Side-chain changes in a nanobody against a RelE/ParE family toxin

A phenylalanine on one of the target's helices was the most distinctive residue of this site, an aromatic ring on a surface otherwise rich in charged and polar side chains. The target was a bacterial type II toxin-antitoxin system toxin of the RelE/ParE family, and the binder was a 115-residue nanobody (VHH). All structures and binding outcomes here came from computation, with no experimental measurements behind them.

Target sequence: MEVRVTKRAQAHIDRAALWWDENRPLAPEAFDEELAEAFSLLSAEPGIGAPVLNVHARGVRRVHLARVHYYLYYRVRGSRVEVLALWHTSRGIGPFL

Starting nanobody: QVQLQESGGGLVQAGGSLRLSCAASGSIDDKTVMTWYRQAPGKQREWVATMLGDGVKVYASSVEGRFTLSRDNAKNTVYLQMNSLKPEDTAVYYCNLLRGSKKYWGQGTQVTVSS

I number residues sequentially along each chain, so the nanobody positions don't follow an antibody numbering scheme. Each variant was built on the best design at that point, which I call the baseline, and was compared with it.

In the starting model, that phenylalanine, target F39, lay against L52 and V58 of the binder's CDR2. The binder's CDR3 faced an acidic patch formed by target D21, E29, D32 and E33. The framework took part as well: binder W47 rested on target V5 and Q10, while binder R45 and E64 formed salt bridges with target D21 and R4, respectively.

By the model's reckoning, the Y59F variant bound about as well as the baseline. Binder Y59, in CDR2, only grazed target V5, and phenylalanine did the same. The change removed just the ring hydroxyl, which apparently contributed little to the interface. The starting design remained the baseline.

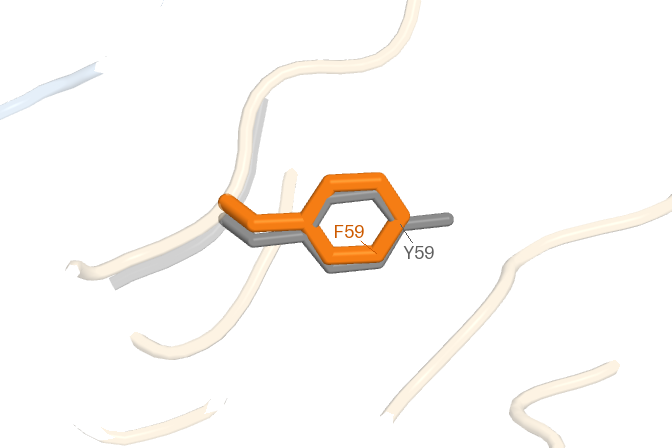
Y59F in close-up, with the old side chain gray and the new one orange; target residues are blue in these views, but none is near enough to be drawn here. Only one of the repeated predictions is pictured each time, with dashes for its possible hydrogen bonds; the text follows the consensus of the predictions, so the two can differ.

Under K57W/V58Y, predicted affinity fell sharply. Of these two CDR2 residues, K57 had only brushed target V3, whereas V58 had nestled against target V3 and F39. The variant could not be placed on the target with confidence, so there were no new contacts to inspect. Two adjacent aromatics may have been too bulky, but this variant alone could not apportion the blame. Both changes were dropped.

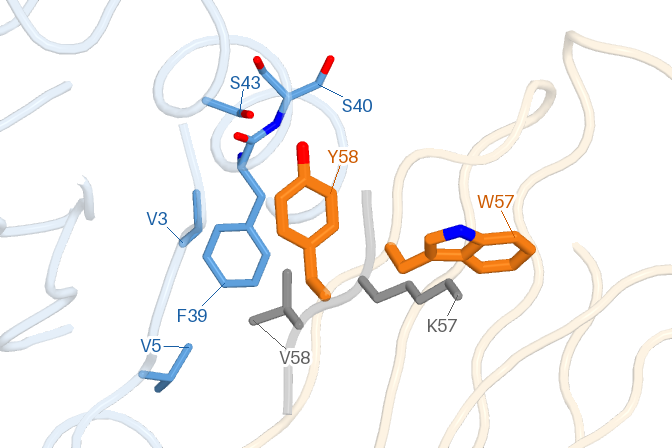
K57W/V58Y with target V3, V5, F39, S40 and S43.

My reading of the prediction for V56Y was that it weakened binding. Binder V56, also in CDR2, had sat against target S43, and the tyrosine version gave no reliable complex. A valine can cover a small serine at close range, while a tyrosine needs considerably more room, which I suspect was lacking. V56 stayed.

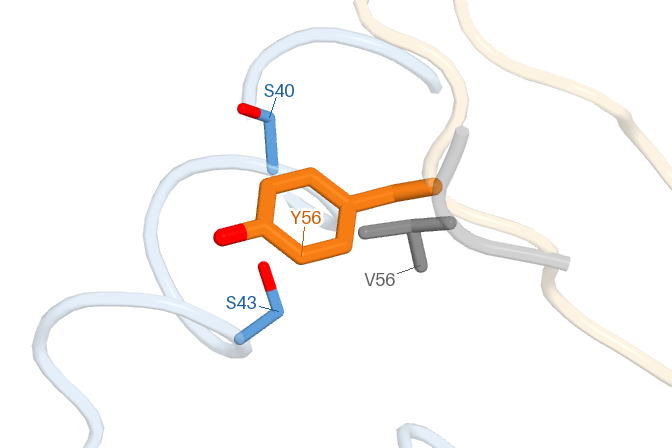
V56Y with target S40 and S43.

With L98E included, the binder was expected to fall far short of the baseline. L98, in CDR3, had lain across target E29, D32 and E33, and with glutamate the binding arrangement became uncertain. A leucine among acids can look misplaced, but acidic side chains have methylene groups that it can rest on. Glutamate offered less nonpolar surface and brought a negative charge up to three others, both plausible costs. The change was discarded.

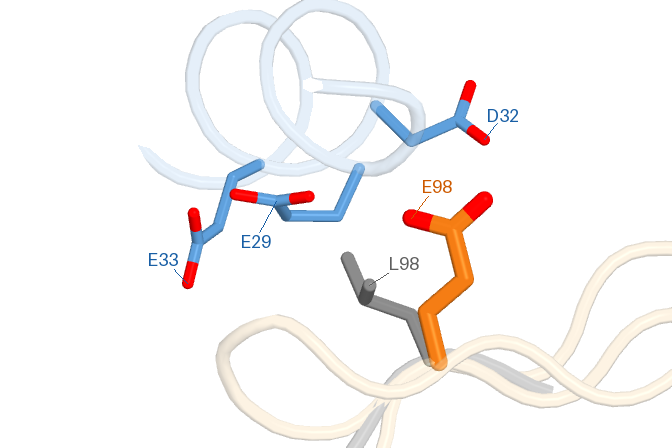
L98E laid onto the earlier design's pose, with target E29, D32 and E33.

Taken by itself, V58Y came out as strongly affinity-reducing in the model. The valine's fit against target V3 and F39 again gave way to a complex that could not be modelled reliably. This showed that V58Y was enough for a large loss without K57W, although it did not show that K57W was harmless. The likely explanation was that the space beside F39 suited a compact hydrophobic group and could not take another ring. The baseline kept V58.

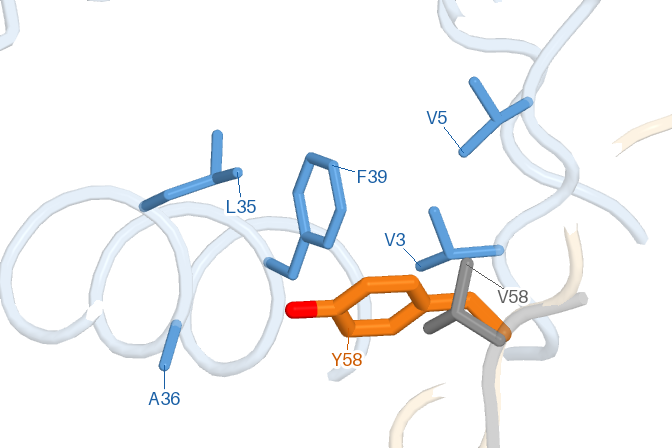
V58Y with target V3, V5, L35, A36 and F39.

For K103S, computed affinity was greatly diminished versus the baseline. Binder K103, in CDR3, had formed salt bridges with both target D21 and D32. Serine has neither the charge nor the reach to replace them, and the variant had no dependable placement. I inferred that the acidic patch favored a long, positive side chain here. The lysine was retained.

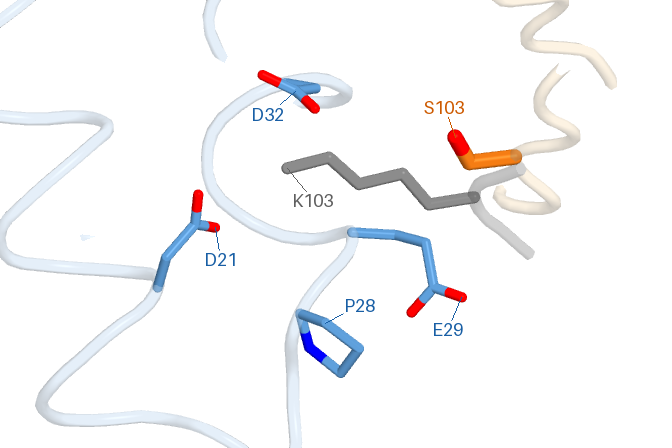
K103S with target D21, P28, E29 and D32.

The D54R variant was, according to the model, a weaker binder than the baseline. D54, in CDR2, had made only marginal contact with target S40, and with arginine the model did not settle on a convincing complex. So slight a contact explained little, though a long, charged side chain may have been awkward in this part of the loop. The change was not kept.

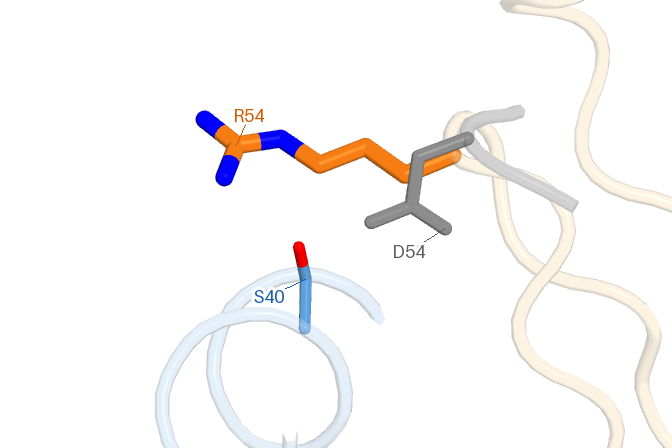
D54R laid onto the earlier design's pose, with target S40.

Under D54T, predicted affinity rose substantially. Where the aspartate had skimmed target S40, the threonine made no consistent contact with the target, so the contacts did not account for the gain. Removing a negative charge near an acidic helix may have helped, but arginine had removed it too and fared worse. If there was a preference, it was perhaps for something small and neutral. The D54T variant became the baseline.

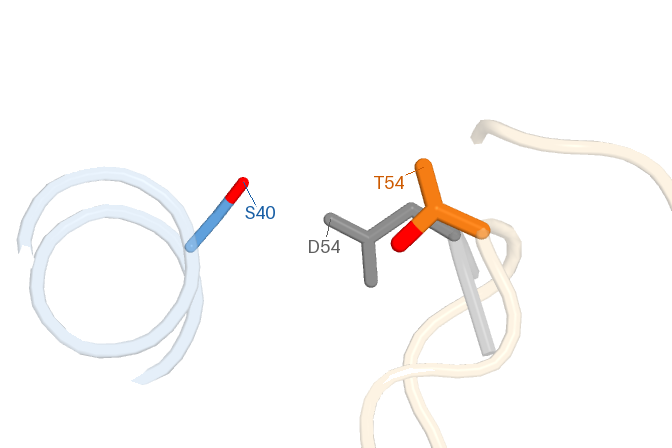
D54T with target S40.

Going by the calculation, L98Q weakened binding a great deal. In the new baseline, binder L98 rested on target D32 and E33, and glutamine left the complex poorly defined. Because glutamine is uncharged, repulsion could not explain both this result and that of L98E. The shared feature was the replacement of a branched hydrocarbon with a polar end group, suggesting that leucine's shape and nonpolar surface mattered. L98 stayed.

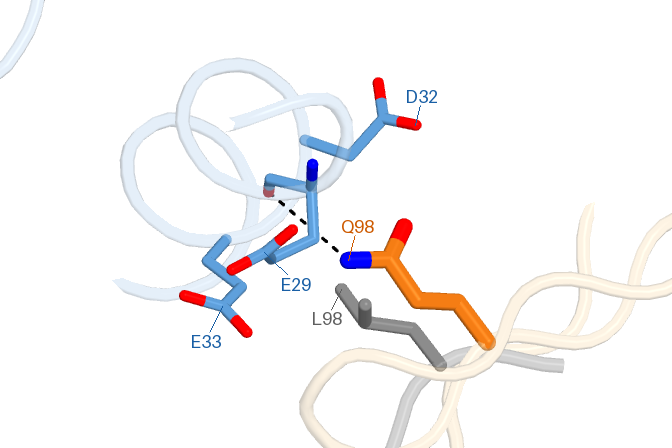
L98Q with target E29, D32 and E33.

Carrying S101T, the binder was predicted to underperform the baseline by a wide margin. S101, in CDR3, had leaned on target E29 and hydrogen-bonded to target E33 through both its backbone and its side chain. Threonine lost both bonds and barely reached E29. Binder S61 also lost its packing on target K7, as did binder K103 on target E29. Threonine still has a hydroxyl, so its branching next to the backbone may have disturbed the loop's fit. The change was rejected.

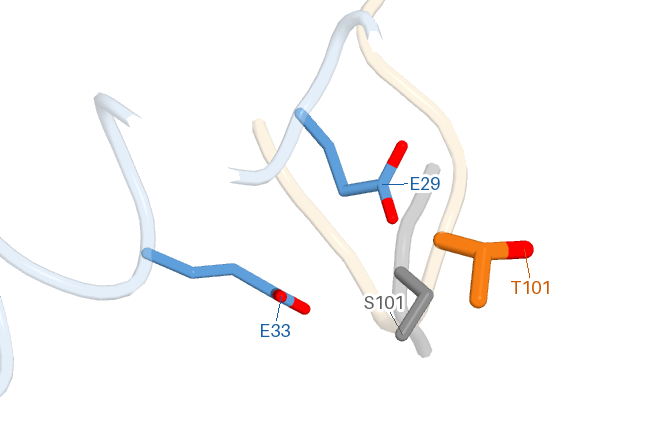
S101T with target E29 and E33.

The model classed S101R/K103R as affinity-enhancing. At binder position 101, arginine gave up the serine's contacts with target E29 and E33 and came near target R67, a like charge. At position 103, lysine had bridged target D21 and D32 and touched E29; arginine kept the D32 salt bridge and the E29 contact, lost the D21 bridge, and added packing on target P28. Elsewhere, binder framework residue Y37 gained a hydrogen bond to target D32.

Arginine's broad, flat end can pack as well as pair with acids, and the extra positive charge may have suited this patch overall. The contacts looked more favorable at 103 than at 101, but neither change was tested alone, so the credit belonged to the pair. Both joined D54T in the baseline.

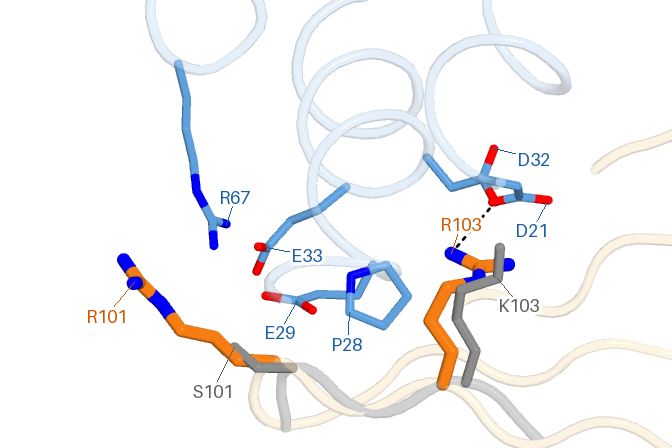
S101R/K103R with target D21, P28, E29, D32, E33 and R67.

With L98Y/R101Y, modelled affinity ended up far below the baseline. Binder L98 had been lying on target E29, D32 and E33, with binder R101 near target R67, and the double tyrosine variant had no trustworthy placement. Any relief from separating the two positive charges was evidently insufficient. The result fitted a need for leucine's shape at 98, but the change at 101 could also have contributed. Neither was carried forward.

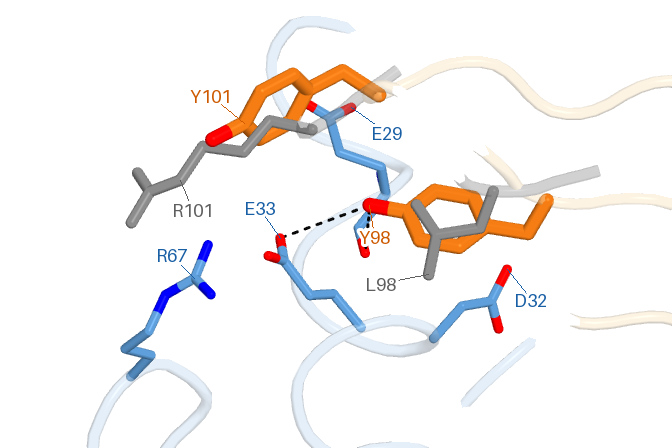
L98Y/R101Y with target E29, D32, E33 and R67.

As the model saw it, L52W/R101K made a much weaker binder than the baseline. L52, in CDR2, had fitted against target A36, F39 and S40, while R101 had only its proximity to target R67. No convincing complex emerged for the variant. Lysine preserved the charge at 101, so I suspected that tryptophan crowded the helix face, though the two effects were not separated. The baseline was unchanged.

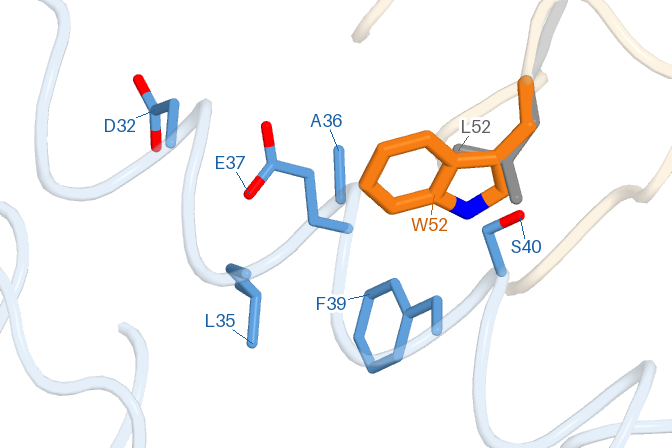
L52W laid onto the earlier design's pose, with target D32, L35, A36, E37, F39 and S40.

Under V33T, computed affinity went down. Binder V33, in CDR1, had packed against target A36, whereas threonine made only glancing contact. Binder E46 also ceased to sit close to target D14, a like charge, but that did not rescue the variant. Threonine is nearly valine's shape with a hydroxyl in place of one methyl, and alanine's side chain offers a hydroxyl no partner, so the spot probably favored a nonpolar group. V33 was kept.

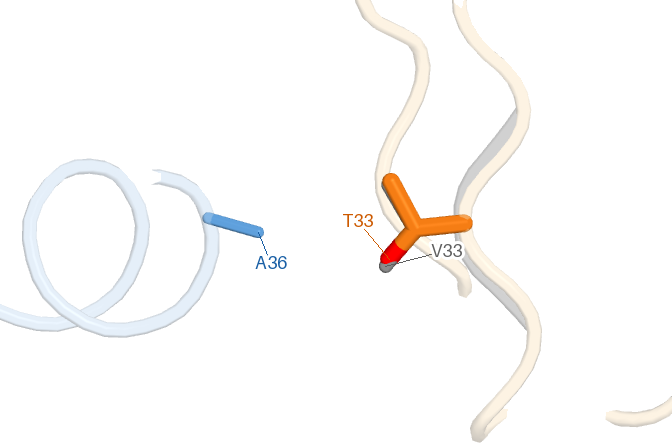
V33T with target A36.

My expectation from the model was that R103Y weakened binding severely. Binder R103 had covered target P28 and E29 and formed a salt bridge with target D32, and the tyrosine variant could not be positioned with any certainty. A ring can pack on proline, but it cannot supply the charge. Together with K103S, this pointed to a need for a basic residue, since small and large neutral replacements had both fared badly. R103 remained.

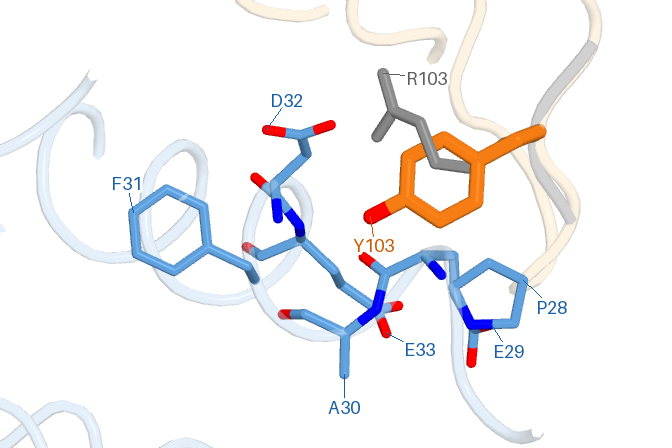
R103Y laid onto the earlier design's pose, with target P28, E29, A30, F31, D32 and E33.

With L52T in place, the binder was predicted to far outbind the baseline. Leucine had packed on target A36, F39 and S40; threonine kept the first two contacts and hydrogen-bonded to S40. In the framework, binder Y37 gained packing on target A17 and D32, and binder W47 on target I13, while binder E46 lost its hydrogen bond to target Q10. Unlike the threonine at 33, this one had a polar partner within reach. Its smaller size may also have let the framework settle closer, which would fit the poor showing of the variant with tryptophan here. The change was carried forward.

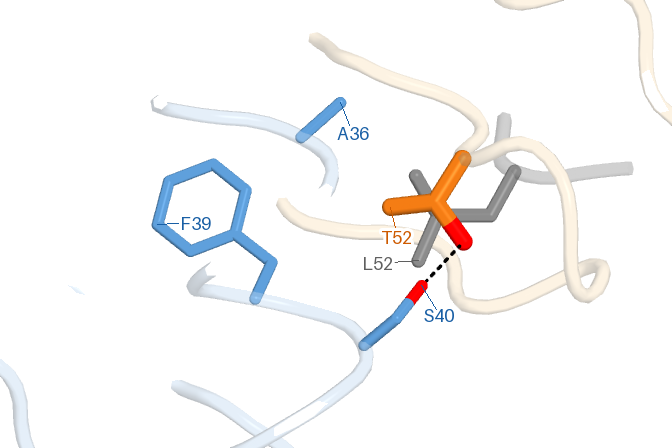
L52T with target A36, F39 and S40.

That made L52T/D54T/S101R/K103R the best design overall, with a confidently modelled interface and predicted binding far better than the start.

Final nanobody: QVQLQESGGGLVQAGGSLRLSCAASGSIDDKTVMTWYRQAPGKQREWVATMTGTGVKVYASSVEGRFTLSRDNAKNTVYLQMNSLKPEDTAVYYCNLLRGRKRYWGQGTQVTVSS

In the model of this design, binder T52 and T54 both hydrogen-bonded to target S40. Binder R103 formed its salt bridge with target D21 and hydrogen-bonded to the backbone of target P28, while binder Y37 and N96 hydrogen-bonded to target D32. The contacts of T54 and R103 thus differed from those seen when they were introduced, so I would not lean heavily on any single bond.

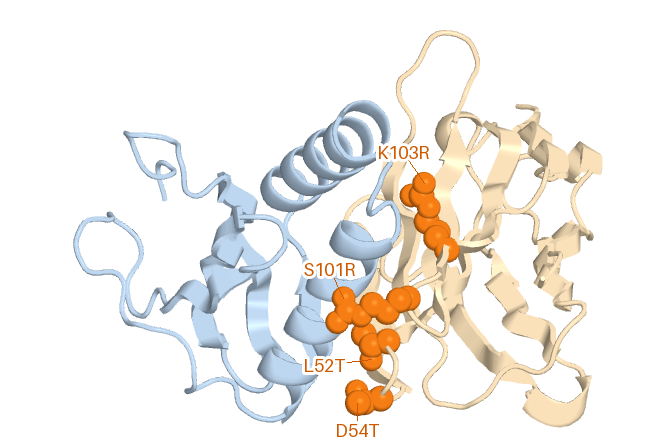
The whole final complex, with the target pale blue, the binder pale orange and the side chains that differ from the start as orange spheres.

Along the target's helix face from A36 to S43, the predictions favored compact binder side chains: valine at 33, 56 and 58, and threonine at 52 and 54 near target S40. At the acidic patch they favored leucine at binder position 98 and a long basic residue at 103, with arginines at 101 and 103 supported only as a pair. The framework also carried much of the modelled interface, notably binder W47 on target V5, I13 and F39, along with Y37, R45 and E64, though none of these was varied. The predictions argued against bulky aromatics at binder positions 56 and 58 and probably 52, arginine at 54, polar replacements at 33 or 98, threonine at 101, and loss of the positive charge at 103.